# Fitting a nanobody to DivK

This site on the bacterial response regulator DivK places a glutamate-bearing helix beside an exposed strand and a patch of nonpolar side chains. A binder must cover nonpolar surface while compensating any charged or backbone groups it separates from water.

Target sequence: MAMPARILLVEHNPYNLELLSTLLEKEGYLTLGVTTLEAFDQALANAPIIHLALVDIDGFDRGIWLRCEALHARGIPLLVIAPGTSLAGRGESYRYGARGVLIKPLVTREVVTAIASLLEGSA

Starting nanobody: EVQLLESGGGLVQAGDSLRLSCAASGRTESILIIGWFRQAPGKEREFVAAISTYRRRTYYADSVKGRFTISRDNAKNTVYLQMNSLKPEDTAIYYCAANNIFPSDFESLQPLYNYWGQGTQVTVSS

Backbone model:
Amino acid sequence: MAMPARILLVEHNPYNLELLSTLLEKEGYLTLGVTTLEAFDQALANAPIIHLALVDIDGFDRGIWLRCEALHARGIPLLVIAPGTSLAGRGESYRYGARGVLIKPLVTREVVTAIASLLEGSA
Amino acid sequence: EVQLLESGGGLVQAGDSLRLSCAASGRTESILIIGWFRQAPGKEREFVAAISTYRRRTYYADSVKGRFTISRDNAKNTVYLQMNSLKPEDTAIYYCAANNIFPSDFESLQPLYNYWGQGTQVTVSS
Repeated sequence: MAMPARILLVEHNPYNLELLSTLLEKEGYLTLGVTTLEAFDQALANAPIIHLALVDIDGFDRGIWLRCEALHARGIPLLVIAPGTSLAGRGESYRYGARGVLIKPLVTREVVTAIASLLEGSA
Repeated sequence: EVQLLESGGGLVQAGDSLRLSCAASGRTESILIIGWFRQAPGKEREFVAAISTYRRRTYYADSVKGRFTISRDNAKNTVYLQMNSLKPEDTAIYYCAANNIFPSDFESLQPLYNYWGQGTQVTVSS
């Protein structure tokens, strides 16, 4: 049997992190959630294989982009969640290696479809 | 910077109940999940139960489902493990553990738990 994909969730708001983790578990994914850049670094250093990262940039300083670069260097597909209709956030995301950008407010089906598309495309 | 202090262990008879407590202190706002692990002599440490900090979802190992209940008292910053219908197989040192990383598969991510208590002995005689 194929092992389920593991998704790194980066979300500053811990209530939203737990919500997103629960939703993705119901879709058959394993998740690993962090709310700080320190925990992000710990996860990259110590966690099992991560197949995709979902990164909400809202609430983080520019250090978030250094971590997005680290994901890219490791070949981990990156989806960025950005606040509102921010053209600057969209451009910055692709500059730092994002494969896609989702704009808040999130729709669960949109998130799940984007994740599935990127994981399938890497086959 | 997080300290975890377990209490409530002891010697009991099969069928008895015990309640373990884990008091958390220090920089506890970063903790996303608190749980219990146990280690019997000569065995690997194993997951028992966990509770998430913000949504208070509970998770249990199959071997304890229906007998153990984890709960949290936010006013006291304390997590409890109510252990009912104890069996000799439940004999172990019980450790409280906390994590600033939120895993979906708690058993396989044991090495990622950042903070551990000193353990409290539970002994269940037949």

All structures and binding outcomes here are predictions, with no measured affinities behind them. Numbering is sequential along each chain, not by an antibody scheme. Each trial mutates the parent, the best nanobody so far; CDR1 to CDR3 are its binding loops.

## Trial 1: Tyr54 to Thr, Leu112 to Lys

In CDR2, Tyr54 rests against target Pro14 and Tyr15; in CDR3, Leu112 meets target Asn46 and Ala47. Predicted affinity is essentially unchanged, so the parent stays. Thr54 keeps those neighbours and hydrogen-bonds to target Glu18, while Lys112 retains little contact. New contacts elsewhere may offset the losses.

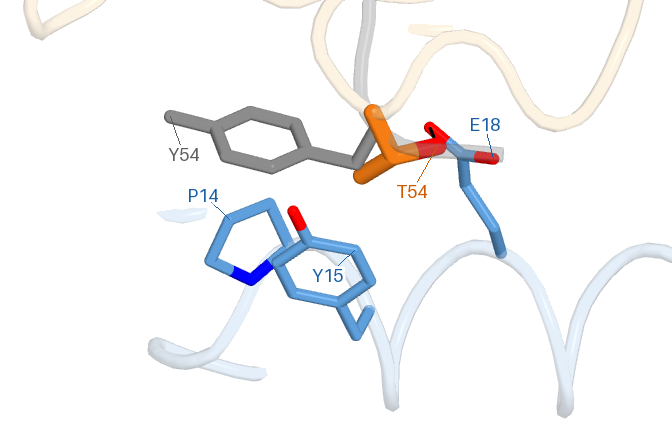
Tyr54 to Thr beside Pro14, Tyr15 and Glu18, with the old side chain gray, the new orange and target residues blue. Only one of the repeated predictions is pictured each time, with dashes for its possible hydrogen bonds; the description keeps to bonds found in a majority of the models.

## Trial 2: Tyr54 to Phe, Pro103 to Arg

Tyr54 also makes a backbone hydrogen bond to target Glu18, and CDR3's Pro103 grazes target Thr31 and Leu32. The variant is predicted to bind more weakly. Phe54 preserves tyrosine's contacts, but Arg103 approaches target Arg6, suggesting repulsion between positive charges.

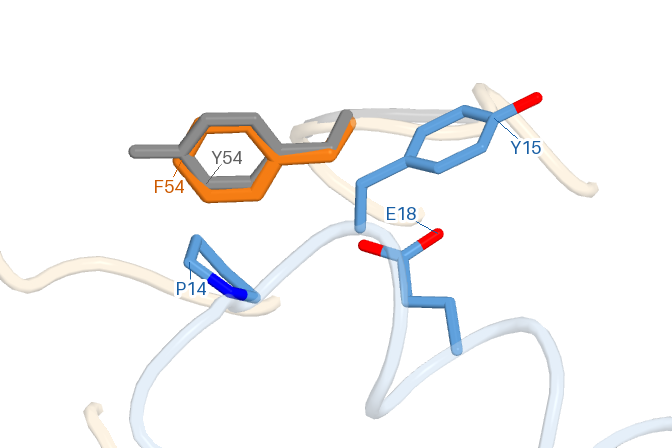
Tyr54 to Phe near target Pro14, Tyr15 and Glu18.

## Trial 3: Ser52 to Leu, Phe102 to Tyr, Leu112 to Ala

Ser52 in CDR2 hydrogen-bonds to target Glu18. Phe102 in CDR3 touches target Glu18 and Ser21 and pairs backbones with target Gly33. Predicted affinity is lower. Tyr102 keeps that pairing, but Ala112 loses contact and CDR2 loses hydrogen bonds to the glutamate. Any of the mutations could contribute.

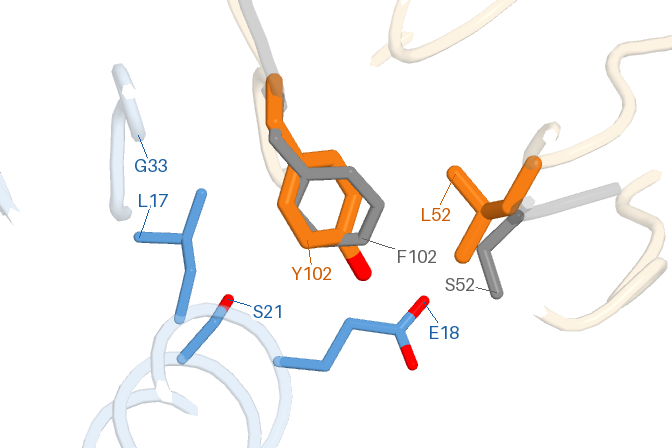
Phe102 to Tyr and Ser52 to Leu near target Leu17, Glu18 and Gly33.

## Trial 4: Leu32 to Ser, Phe102 to Tyr

The nanobody's Leu32, in CDR1, leans on target Thr35, while Phe102 spans helix and strand. Much weaker binding is predicted. Ser32 makes no lasting contact, Tyr102 trades target Glu18 and Ser21 for Leu17, and CDR2 loosens. Lost packing plausibly unsettles the neighbouring loops.

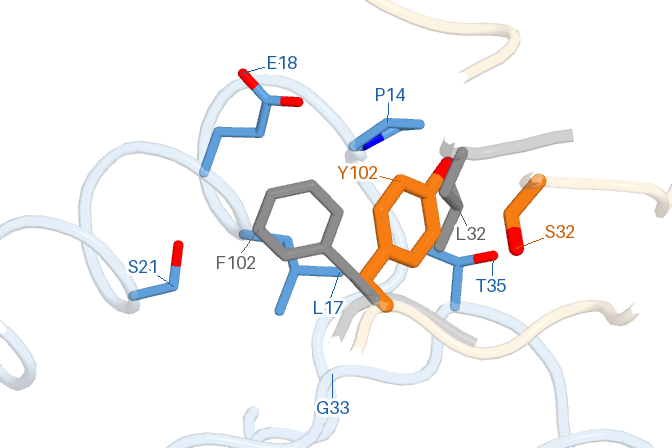
Phe102 to Tyr and Leu32 to Ser near target Leu17, Glu18 and Thr35.

## Trial 5: Arg57 to Glu, Asn100 to Arg, Leu109 to Asn

CDR2's Arg57 hydrogen-bonds to target Thr22. In CDR3, Asn100 brushes target Ala39 and Gln42, and Leu109 covers target Pro48. Predicted affinity falls sharply. No reliable binding arrangement emerges, so contacts cannot explain why, although adding glutamate near an acidic helix may be unfavourable.

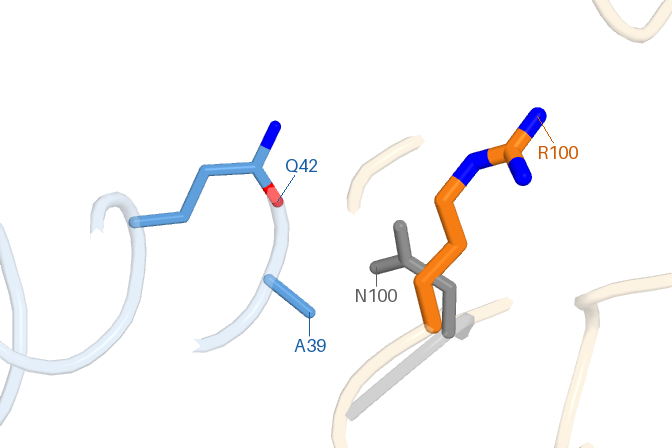
Asn100 to Arg with target Ala39 and Gln42.

## Trial 6: Tyr54 to His, Arg56 to Asn

Tyr54 sits at the start of the target helix, while nearby Arg56 scarcely reaches target Glu18. Predicted binding holds level. His54 reproduces tyrosine's contacts and Asn56 has no steady partner, suggesting that little of value is lost.

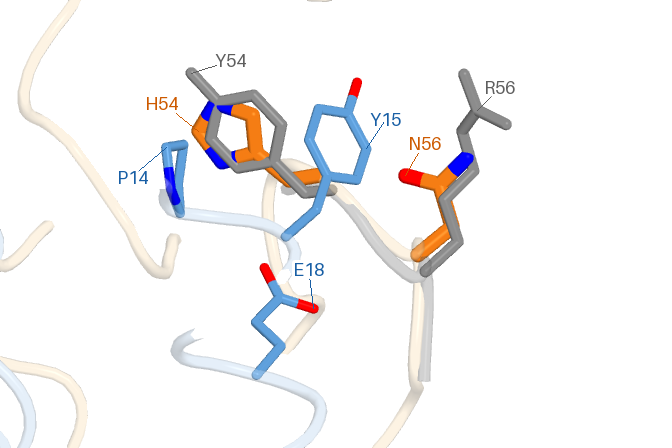
Tyr54 to His and Arg56 to Asn near target Pro14, Tyr15 and Glu18.

## Trial 7: Phe102 to Arg, Pro103 to Tyr, Asn114 to Ser

Phe102 lays a nonpolar ring against target Glu18; Pro103 skims the strand, and CDR3's Asn114 skims target Gln42. This variant is predicted to bind more tightly and becomes the parent.

Arg102 keeps the backbone pairing, hydrogen-bonds to target Ser21 and forms a salt bridge with target Glu25, which the nanobody's Arg57 and Tyr59 now engage too. Tyr103 covers target Leu32, while Ser114 is free of the target. Charge complementarity probably helps, though no mutation is tested alone.

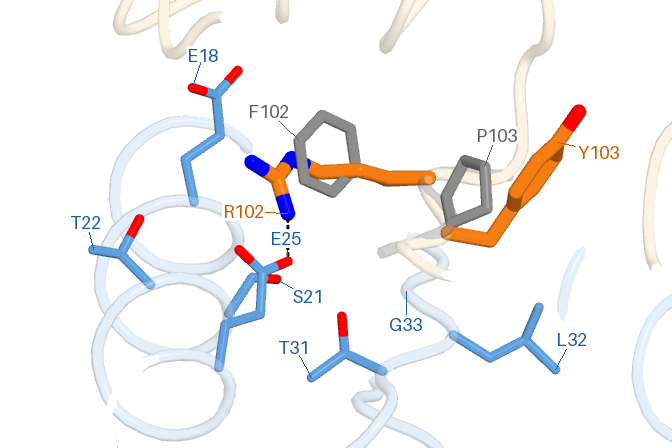
Phe102 to Arg and Pro103 to Tyr near target Ser21, Glu25 and Leu32.

## Trial 8: Tyr54 to Asn, Tyr59 to Gly

Both CDR2 tyrosines lie along the helix, Tyr54 against target Pro14, Tyr15 and Glu18, and Tyr59 against target Glu25. Predicted affinity is much lower. Asn54 only grazes the helix, Gly59 has no side chain to offer, and neighbouring contacts disappear. Removing both rings may leave the loop poorly supported.

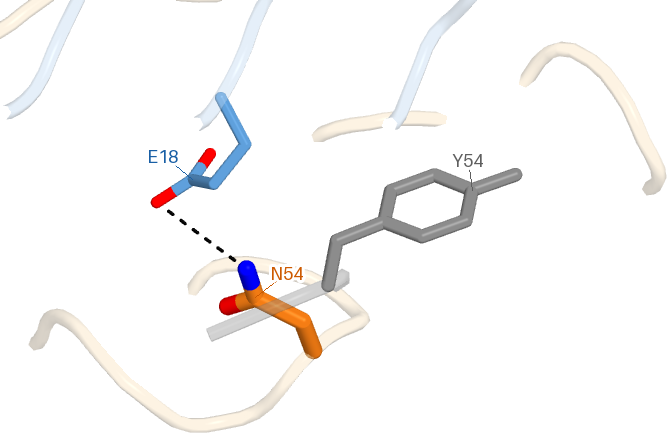
Tyr54 to Asn near target Glu18, with the old binder overlaid on the new pose.

## Trial 9: Tyr54 to Phe, Asp105 to Asn, Ser108 to Val

Tyr54 contacts the helix, while in CDR3 Asp105 forms a salt bridge with target Arg6, which Ser108 lightly touches. The result is weaker predicted binding. Neutral Asn105 loses the bridge, Val108 finds no partner, and Phe54 keeps only target Tyr15. Lost charge pairing and packing are both plausible causes.

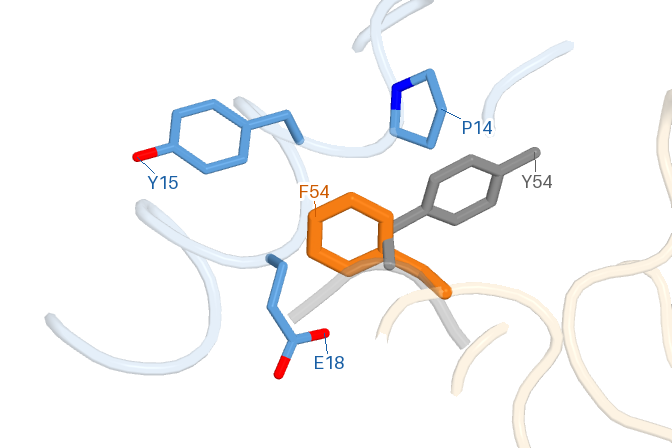
Tyr54 to Phe beside target Pro14, Tyr15 and Glu18.

## Trial 10: Ser52 to Thr, Tyr54 to Arg, Tyr103 to Phe

Ser52 and Tyr54 both engage target Glu18, and Tyr103 rests on target Leu32. The combination is predicted to bind far more weakly. Its placement is too uncertain to support a structural explanation.

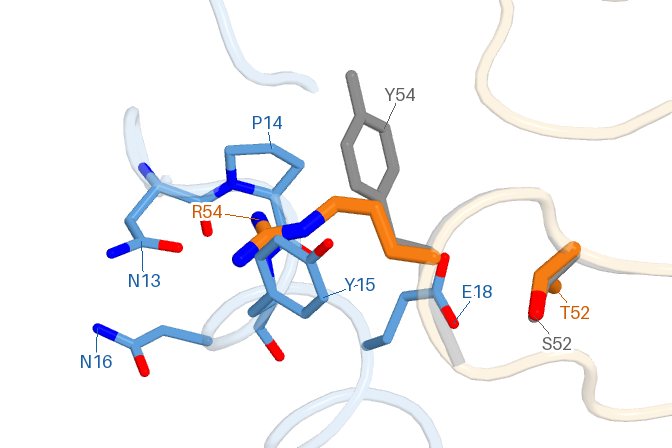
Tyr54 to Arg and Ser52 to Thr near target Pro14, Tyr15 and Glu18, with the variant overlaid on the parent's pose.

## Trial 11: Arg55 to Ser, Tyr113 to Ser

CDR2's Arg55 touches target Glu18 and Leu19 and hydrogen-bonds to the backbone of target Tyr15; CDR3's Tyr113 has no steady contact. Predicted affinity is higher, and both mutations carry forward. Ser55 hydrogen-bonds to target Glu18, which gains a salt bridge with the nanobody's Arg102. Removing one arginine may let the other approach, although Ser113 could contribute indirectly.

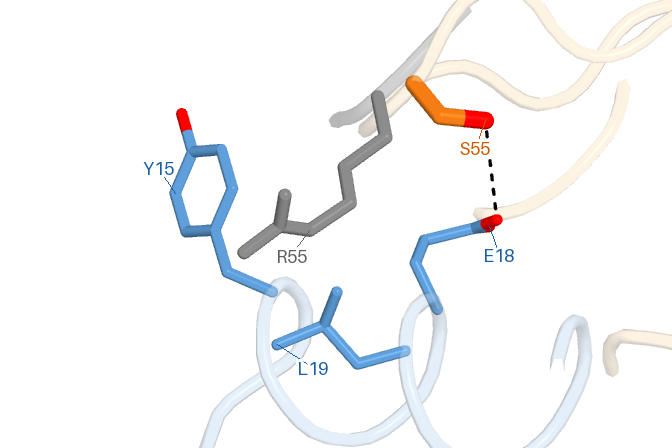
Arg55 to Ser near target Tyr15, Glu18 and Leu19.

## Trial 12: Ser30 to Asp, Asn100 to Thr

Ser30 in CDR1 lies off the interface, and Asn100 just reaches target Ala39 and Gln42. Predicted affinity hardly moves. Asp30 and Thr100 remain similarly peripheral, which probably explains the tolerance.

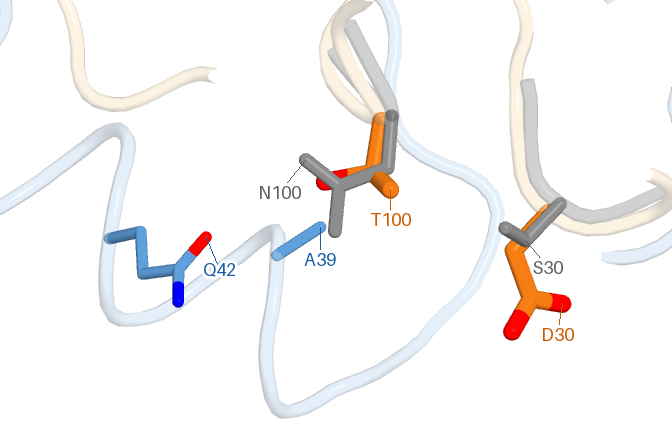
Asn100 to Thr and Ser30 to Asp, with target Ala39 and Gln42.

## Trial 13: Ser52 to Leu, Arg57 to His

Ser52 hydrogen-bonds to target Glu18, and Arg57 pairs with target Glu25. The variant is predicted to bind about as tightly as the parent. Both interactions vanish, so they may be dispensable, or offset by a new salt bridge from nanobody Arg27 to target Glu38.

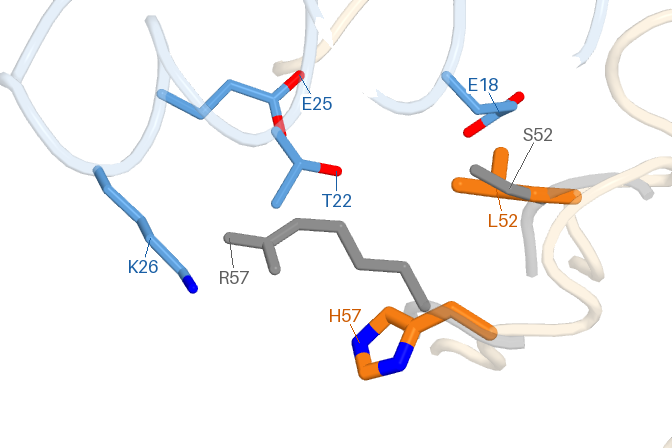
Arg57 to His and Ser52 to Leu near target Glu18, Thr22 and Glu25.

## Trial 14: Ser55 to His, Ile101 to Leu, Arg102 to Leu

Ser55 bonds to target Glu18, CDR3's Ile101 fits against target Leu32, Val34 and Ala43, and Arg102 bridges both helix glutamates. Predicted affinity is far lower. The nanobody shifts: His55 gains helix contacts, but Leu101 misses target Val34 and Leu102 cannot form salt bridges. Lost charge and altered shape probably outweigh the gains.

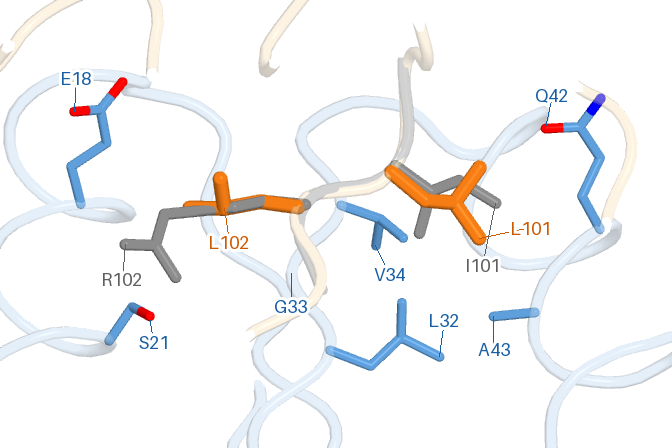
Arg102 to Leu and Ile101 to Leu near target Glu18, Leu32, Val34 and Ala43.

## Trial 15: Ser52 to Asp, Ser113 to Ile

Ser52 bonds to target Glu18, whereas Ser113 lacks a target partner. Little changes in predicted affinity. Ile113 stays uninvolved, and Asp52 brings negative charge beside the glutamate. New backbone hydrogen bonds to it from nanobody Thr53 and Tyr54 may balance the repulsion.

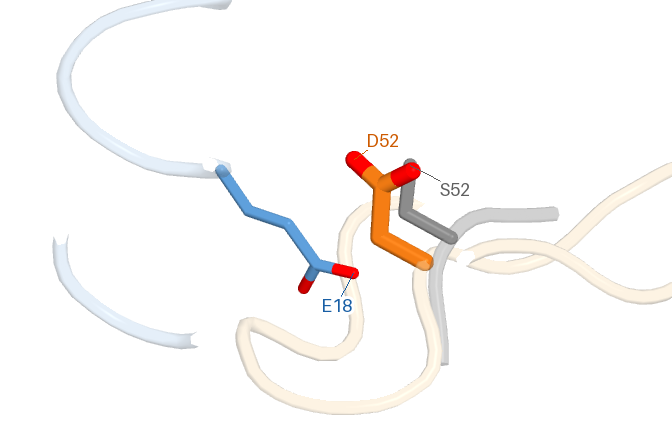
Ser52 to Asp beside target Glu18.

## Trial 16: Tyr54 to Phe, Arg102 to Tyr

Tyr54 covers target Pro14, Tyr15 and Glu18, and Arg102 pairs with target Glu18 and Glu25. Binding is predicted to weaken. Phe54 leaves the first two neighbours, while Tyr102 offers a hydrogen bond to target Glu25 in place of the salt bridges, probably a poor exchange.

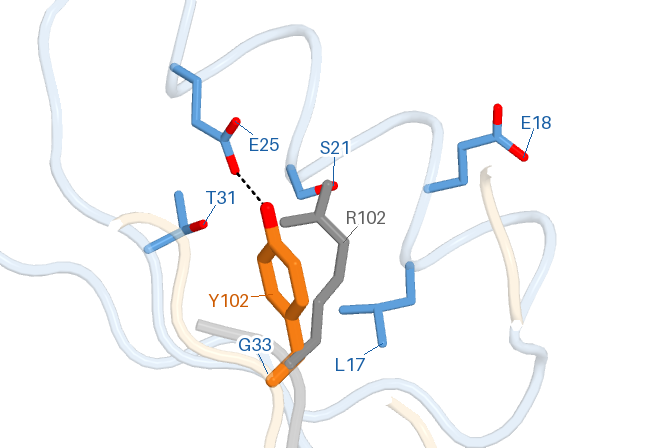
Arg102 to Tyr near target Glu18, Glu25 and Gly33.

## Trial 17: Ile34 to Met, Ser52 to His

CDR1's Ile34 has no lasting target contact, and Ser52 bonds to target Glu18. Tighter binding is predicted, and both mutations are kept. Met34 remains off the interface and His52 only brushes the glutamate, so their own contacts do not explain the gain. The effect may be indirect, since Arg102 now also reaches target Leu17 and Thr31.

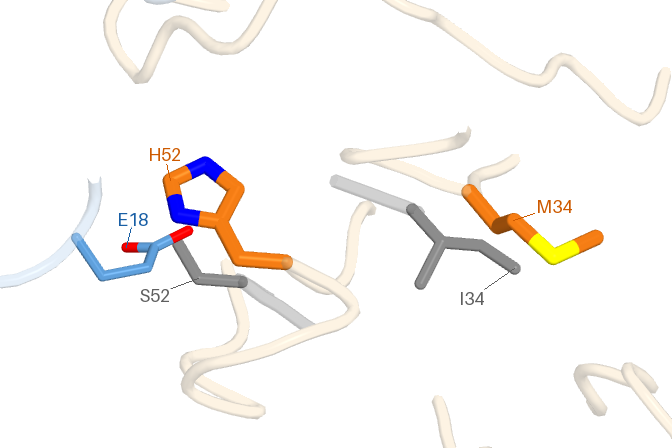
Ser52 to His and Ile34 to Met, with target Glu18.

## What DivK wants from a binder

The best design combines the mutations of trials 7, 11 and 17 and is predicted to bind much more tightly than the starting nanobody.

Final sequence: EVQLLESGGGLVQAGDSLRLSCAASGRTESILIMGWFRQAPGKEREFVAAIHTYSRRTYYADSVKGRFTISRDNAKNTVYLQMNSLKPEDTAIYYCAANNIRYSDFESLQPLSSYWGQGTQVTVSS

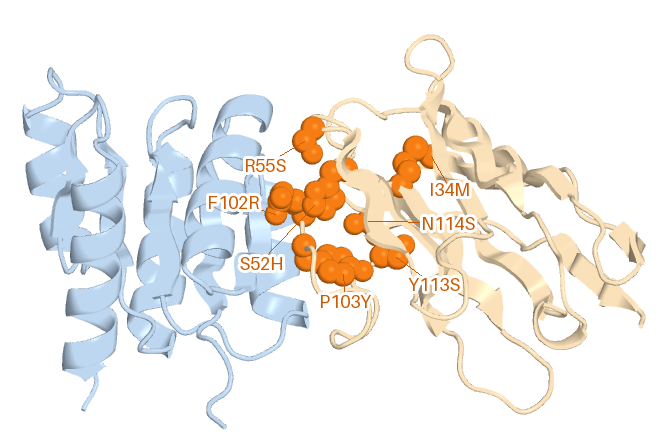
The final complex, with DivK pale blue, the nanobody pale orange and the changed side chains as orange spheres.

The predictions favor a long, positive side chain at nanobody position 102, where arginine reaches target Glu18 and Glu25 while its backbone pairs with target Gly33. Around it, the best design retains nonpolar packing from Leu32, Ile101 and Leu109, plus acidic Asp105 opposite target Arg6. In CDR2, it places small, polar Ser55 beside target Glu18 and Tyr54 against target Pro14 and Tyr15. Histidine or threonine also appears acceptable at position 54, and position 52 accommodates varied chemistry.

Predicted affinity is lower in variants that replace Arg102 or Asp105 with neutral residues, put arginine beside target Arg6, shrink the nanobody's Leu32, or carry Phe, Asn or Arg at position 54. These are the changes to avoid, with the caution that each comes alongside other mutations.